The target was the bacterial protein TrpR, YerC/YecD.

Target sequence: MELEKQLQSKETRELARAILRLRNEEEALMFFRDLFTLEELADASRRWAVARMLEKKMTFDEIERKTGMSSATIARVNYWIHHGMGGYKLMLKRCS

Starting antibody Fv, numbered sequentially along each chain: VH: EVQLVQSGAEVKKPGASVKVSCKASGYTLTDSIIHWVRQAPGQGLEWIGGIIPDNGYTKYRQKFQGRVTMTADTSTSTVYMELSSLRSEDTAVYYCARNPLFNDDRSEVDILDVWGQGTLVTVSS VL: DVQVTQSPSSLSASVGDRVTITCRSSQSLLRGGGKNALSWYLHKPGKAPQLLIYEASNRASGVPDRFSGSGSGTDFTLTISSLQPEDFATYYCMQQYTSPLTFGQGTKVEIK

This is the structural model for those sequences.
Amino acid sequence: MELEKQLQSKETRELARAILRLRNEEEALMFFRDLFTLEELADASRRWAVARMLEKKMTFDEIERKTGMSSATIARVNYWIHHGMGGYKLMLKRCS
Amino acid sequence: EVQLVQSGAEVKKPGASVKVSCKASGYTLTDSIIHWVRQAPGQGLEWIGGIIPDNGYTKYRQKFQGRVTMTADTSTSTVYMELSSLRSEDTAVYYCARNPLFNDDRSEVDILDVWGQGTLVTVSS
Amino acid sequence: DVQVTQSPSSLSASVGDRVTITCRSSQSLLRGGGKNALSWYLHKPGKAPQLLIYEASNRASGVPDRFSGSGSGTDFTLTISSLQPEDFATYYCMQQYTSPLTFGQGTKVEIK
């Protein structure tokens, strides 16, 4: 299994392991609020929402209207769903 | 290395249609969004619309909605813009331009980094 | 729609002059992550537009360092530190924050 060099960093892997220790939604919100700025968290949340809307086969126009995200950003989330590391596909399946 | 090469100049009568091609080389067409921009004589640059070749999604400026159709043929690495019901005010140079989905460092970027050479469309009675 | 307005509409300058062109947006172009969705283009008659500056301040590959961009949010500036003969052209800013993509009206830089 090959990872990009940045994903292999000690710090990144330690963060991933910390995320695996979250036990519920409340703990995740606490950690994410401390870790991210509100802008970073909002951006990540909207990208996850876009991924879910694409899985539901919503059109780009509908997604733009609901989220305010640009067509370019929606295209980039779509790219990662189909050509990324499979992380979106994995979590979309798990979070029915 | 990355190039967009457009089809040649066209002369049309009012009411006709024109279809301009834009062939991409030096990169994978589906790794980009292709925009179309025109410049009428004595005027500035005007965005017409864009297409995402990977899935065919299009978005058009409202004034062109209903008269413009953009398509992509990924097998030939070519996008097309067709403008119908031509009027004299549609006389312009039409450009295609690329917005790559990602920069070299995989970051997202809003740019039109590579432009086609332009296609003069003349509409005269 | 987001409007971008350039100033001045035209200017006359001599080789060696410092030239400043401004672009004002009707709303902020600043995205999350601190990047502005504003770019600058040079356009000469008979040639395709050429990207000069992207994300307000980054020079595109191959663009001479006499070109610089600055600003954030709603107010942006293109500066040419020492005008060269090949720099007489029309310059455009463009916002790509949201559709429709919109260009400034252009600034024609002419030889004095």

All structures and binding changes here reflect a model's prediction of each variant's interface, not measurements.

## Variant 1: heavy F102R

Heavy Phe102, in CDR-H3, lay against target Arg76, Tyr79 and Trp80. Replacing it with arginine gave a predicted loss. The new side chain kept only target Tyr79, and the antibody shifted, bringing heavy Asp31 onto that tyrosine and breaking heavy Arg106's hydrogen bond to it. An aromatic ring probably suited this patch better than a positive charge near target Arg76.

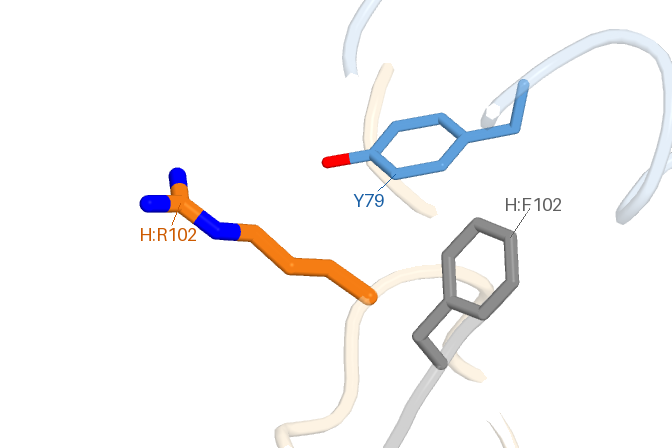
Heavy F102R is shown by target Tyr79, with the old binder laid onto the new pose, the old side chain gray, the new one orange and the target blue. Dashes in these pictures mark polar contacts in a single prediction; the discussion ignores those that don't recur across predictions.

## Variant 2: heavy L101I and I111L

In CDR-H3, heavy Leu101 touched target Arg76 and Tyr79 and hydrogen-bonded to the arginine through its backbone, while heavy Ile111 had no stable contact. Together the edits were predicted to diminish binding sharply. No reliable pose emerged, so contacts could not explain the loss.

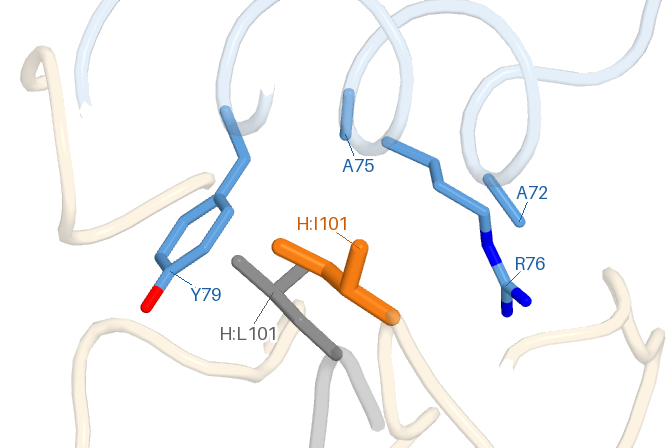
Heavy L101I is shown with target Ala72, Ala75, Arg76 and Tyr79.

## Variant 3: heavy D54A, light L30H and G32S

Heavy Asp54, in CDR-H2, grazed target Asn78; light Leu30 and Gly32, in CDR-L1, made no lasting contact. The predicted effect was positive, and all three edits entered the running best. Heavy Ala54 had no steady partner, but light Ser32 rested against target Glu39 and light His30 brushed it. Polar groups may have suited this acidic spot, though no single edit could be credited.

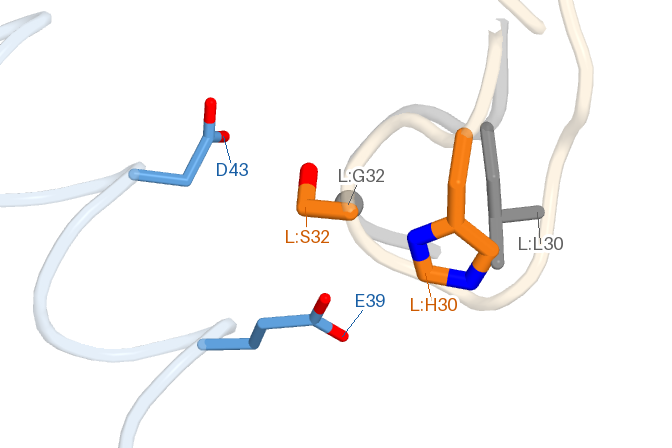
Light G32S and L30H are shown with target Glu39 and Asp43.

## Variant 4: heavy E108D, light G33I

Heavy Glu108, in CDR-H3, formed a salt bridge with target Arg47 and leaned on Arg76, while light Gly33 skimmed target Glu39. The pair of edits brought a predicted loss. Heavy Asp108 bridged both target arginines and hydrogen-bonded to Thr73, and light Ile33 engaged target Glu39. However, heavy Asp110 lost its salt bridge to target Arg76. The shorter acid may have competed with its neighbor, or isoleucine may have strained CDR-L1.

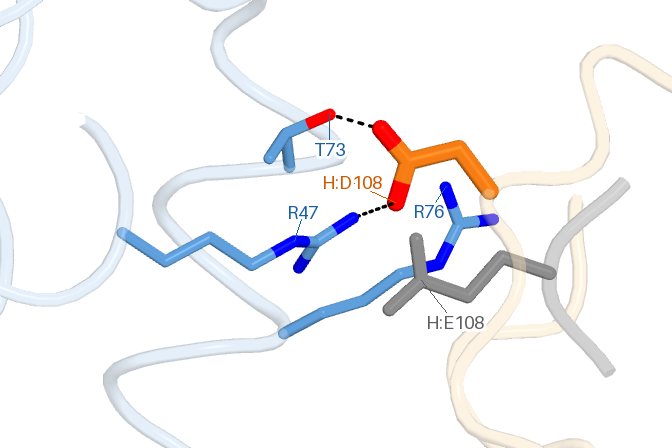
Heavy E108D is shown with target Arg47, Thr73 and Arg76.

## Variant 5: heavy N99M, light S32R

Heavy Asn99, in CDR-H3, just reached target Arg76, and light Ser32 sat against target Glu39. These edits were predicted to diminish binding. Heavy Met99 made only glancing contacts, light Arg32 lay against target Arg46, and heavy Tyr57 left target Ser71. Repulsion between the two arginines was a plausible cause, since this acidic region also carried positive charge.

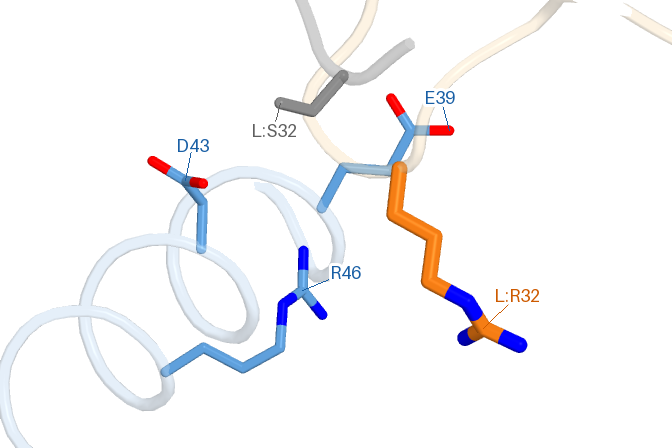
Light S32R is shown with target Glu39, Asp43 and Arg46.

## Variant 6: heavy Y57E and R106K

Heavy Tyr57, in CDR-H2, covered target Phe60, Asp61 and Ser71 and hydrogen-bonded to Asp61. In the running best, heavy Arg106 of CDR-H3 only grazed target Tyr79 and Trp80. The predicted effect was negative. Heavy Glu57 retained just target Phe60, and heavy Lys106 brushed target Tyr79. Losing the ring and its hydrogen bond, while placing an acid near target Asp61 and Glu64, seemed the likelier cause.

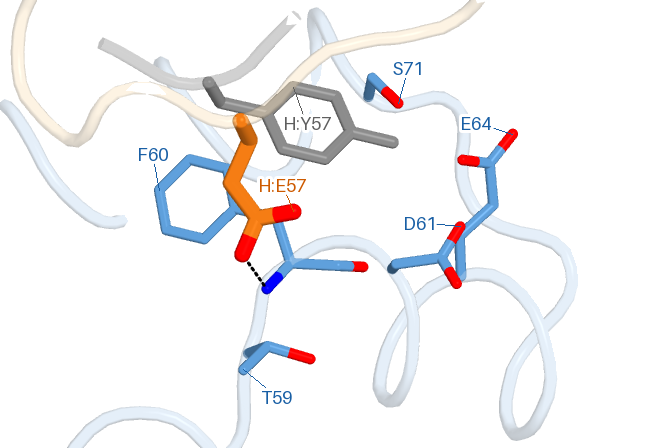
Heavy Y57E is shown with target Phe60, Asp61, Glu64 and Ser71.

## Variant 7: heavy R106I, light S32K

Heavy Arg106 lightly touched target Tyr79 and Trp80, and light Ser32 contacted target Glu39. A large predicted loss followed their replacement. There was no dependable pose to inspect, although a second loss with a positive residue at light 32 hinted that such a charge fitted poorly.

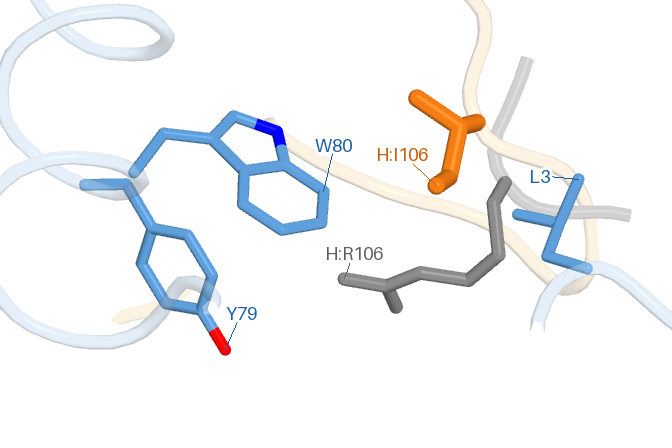
Heavy R106I is shown with target Leu3, Tyr79 and Trp80.

## Variant 8: heavy F102A, light R31L and G33R

Heavy Phe102 nestled against target Arg76, Tyr79 and Trp80, whereas light Arg31 and Gly33 skimmed target Glu39. The combination was predicted to diminish binding. Heavy Ala102 kept only target Tyr79, and light Leu31 had no stable partner. Light Arg33 formed a salt bridge with target Asp43 but came close to Arg47.

The pose moved, breaking heavy Glu108's salt bridge to target Arg47 and heavy Leu101's backbone bond to target Arg76. Both variants lacking heavy Phe102 had shifted, suggesting that its ring helped seat the loop.

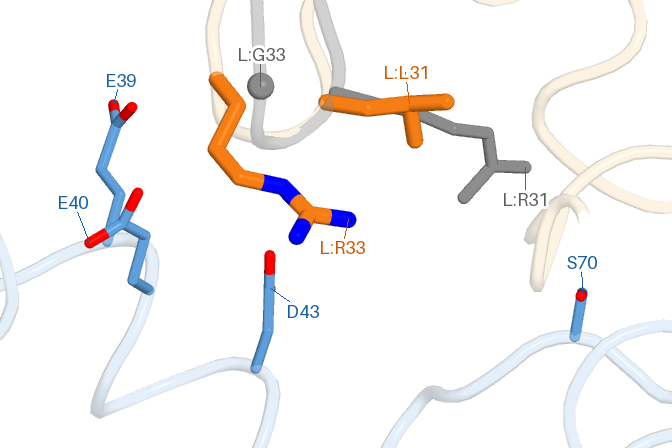
Light G33R and R31L are shown with target Glu39, Glu40, Asp43 and Ser70.

## Variant 9: heavy R106Y

Heavy Arg106, at the fringe of target Tyr79 and Trp80, was edited alone. Predicted binding was essentially unchanged, and the running best kept arginine. The tyrosine settled against target Trp80, but an extra aromatic contact at this edge apparently added little.

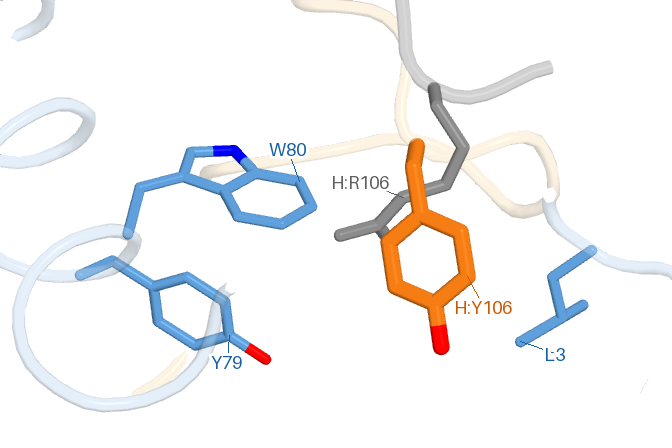
Heavy R106Y is shown with target Leu3, Tyr79 and Trp80.

## Variant 10: light G33H

Light Gly33 made faint contact with target Glu39. Histidine in its place produced a predicted loss. The ring merely brushed target Asp43, which explained little. Since isoleucine and arginine here had also accompanied losses, CDR-L1 may have needed glycine's small size or backbone freedom.

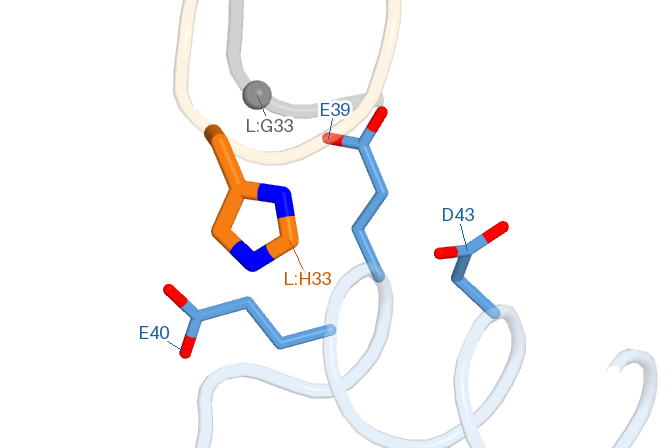
Light G33H is shown with target Glu39, Glu40 and Asp43.

## Variant 11: heavy R106M, light G33H

Both old residues had marginal contacts: heavy Arg106 with target Tyr79 and Trp80, and light Gly33 with target Glu39. The predicted effect was negative. Heavy Met106 lay against target Leu3 and Trp80, and light His33 again grazed target Asp43. The added hydrophobic contact probably failed to offset the histidine's cost.

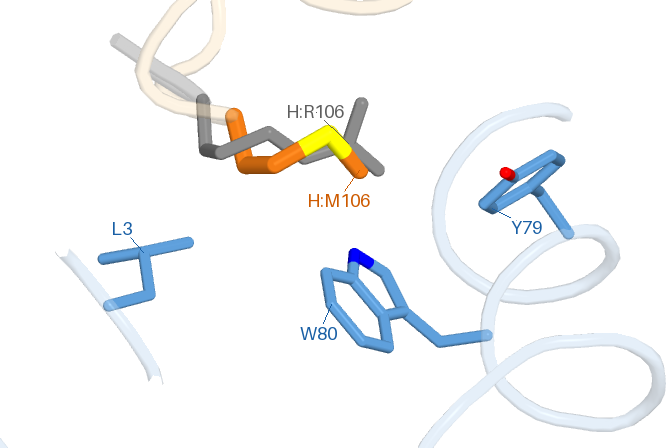
Heavy R106M is shown with target Leu3, Tyr79 and Trp80.

## Variant 12: heavy R106Y, light S32G

Heavy Arg106 skirted target Tyr79 and Trp80, while light Ser32 rested on target Glu39. The edits left predicted binding about level, and neither was kept. Heavy Tyr106 just reached target Trp80, as light Gly32 did target Glu39. Because heavy R106Y alone had been neutral, the serine was probably not essential to the predicted gain in variant 3.

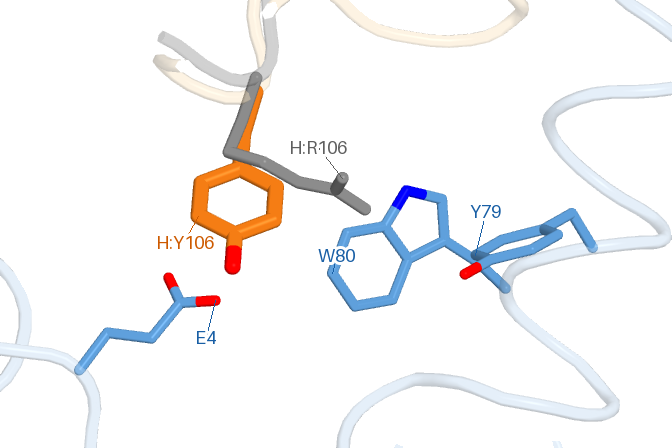
Heavy R106Y is shown with target Glu4, Tyr79 and Trp80.

## Variant 13: heavy N55V and S107T

Heavy Asn55, in CDR-H2, grazed target Phe60, and heavy Ser107, in CDR-H3, had no steady partner. This pair yielded a predicted gain and joined the running best. Heavy Val55 packed against target Phe60, heavy Thr107 still made no stable contact, and heavy Pro100 lost a backbone bond to target Arg76. A nonpolar side chain beside the phenyl ring was the likeliest benefit, though the edits were not tested separately.

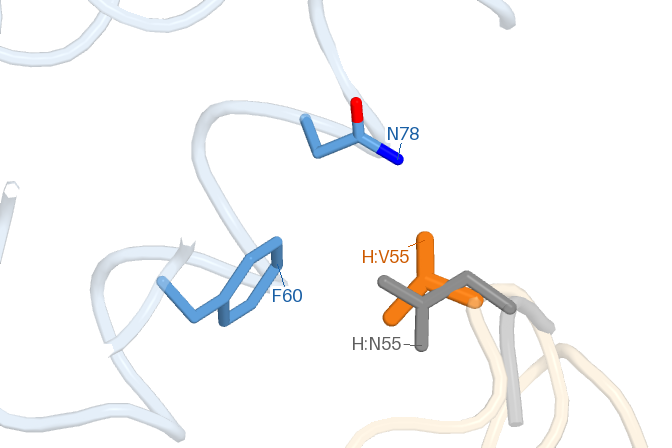
Heavy N55V is shown with target Phe60 and Asn78.

## Variant 14: light P100V

Light Pro100, in CDR-L3, had no lasting contact with the target. Valine there was predicted to boost binding and was carried into the running best. It made no steady contact either, but neighboring light Ser99 gained hydrogen bonds to target Glu64 and Ser71. Meanwhile, hydrogen bonds from heavy Tyr57 to target Glu64 and from the light Ser32 backbone to target Glu39 disappeared. Removing proline's constraint may have let the loop position light Ser99 better.

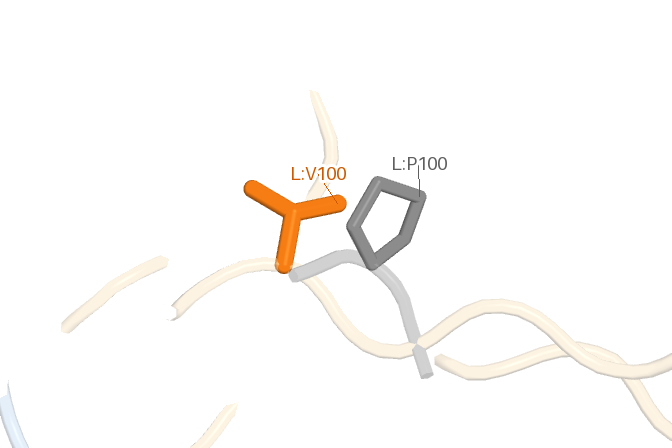
Light P100V is shown with no target residue close enough to draw.

## Variant 15: heavy L101I

Heavy Leu101 contacted target Arg76 and Tyr79, with a backbone bond to the arginine. On its own, isoleucine gave a predicted loss. Those contacts survived, but heavy Arg106 no longer lay against target Tyr79. Branching nearer the backbone may have disturbed CDR-H3. The larger loss in variant 2 could have reflected heavy I111L or the different background.

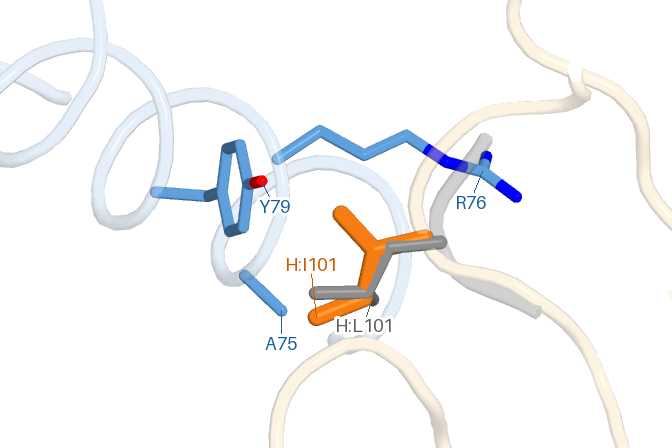
Heavy L101I is shown with target Ala75, Arg76 and Tyr79.

## The final design and what the predictions favored

Variant 14 was the overall best, with a large predicted gain over the start and a confidently modelled interface. It carried heavy D54A, N55V and S107T, and light L30H, G32S and P100V.

Final sequence: VH: EVQLVQSGAEVKKPGASVKVSCKASGYTLTDSIIHWVRQAPGQGLEWIGGIIPAVGYTKYRQKFQGRVTMTADTSTSTVYMELSSLRSEDTAVYYCARNPLFNDDRTEVDILDVWGQGTLVTVSS VL: DVQVTQSPSSLSASVGDRVTITCRSSQSLHRSGGKNALSWYLHKPGKAPQLLIYEASNRASGVPDRFSGSGSGTDFTLTISSLQPEDFATYYCMQQYTSVLTFGQGTKVEIK

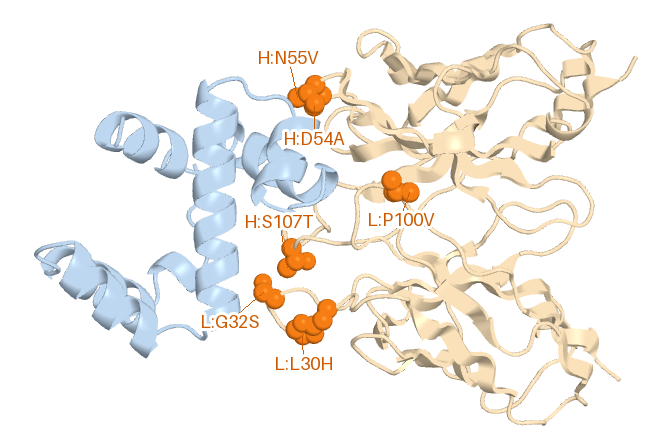
The final complex is shown with the target pale blue, the binder pale orange and side chains that differ from the start as orange spheres.

The predictions favored preserving CDR-H3 around target Arg76, Tyr79 and Trp80: leucine at heavy 101, phenylalanine at heavy 102, and heavy Glu108 and Asp110 paired with target Arg47 and Arg76, respectively. Around target Phe60, they favored nonpolar or aromatic side chains at heavy Ile52, Val55 and Tyr57, with heavy Lys59 meeting target Glu64. In the light chain, they preferred a small residue at 32, glycine at 33, and valine at 100 beside the hydrogen-bonding Ser99.

They argued against isoleucine at heavy 101, removing the ring at heavy 102, and bulk at light 33. Less directly, through combined edits, they disfavored an acid at heavy 57, a shorter acid at heavy 108 and positive charge at light 32. Extra packing at heavy 106 brought no predicted gain.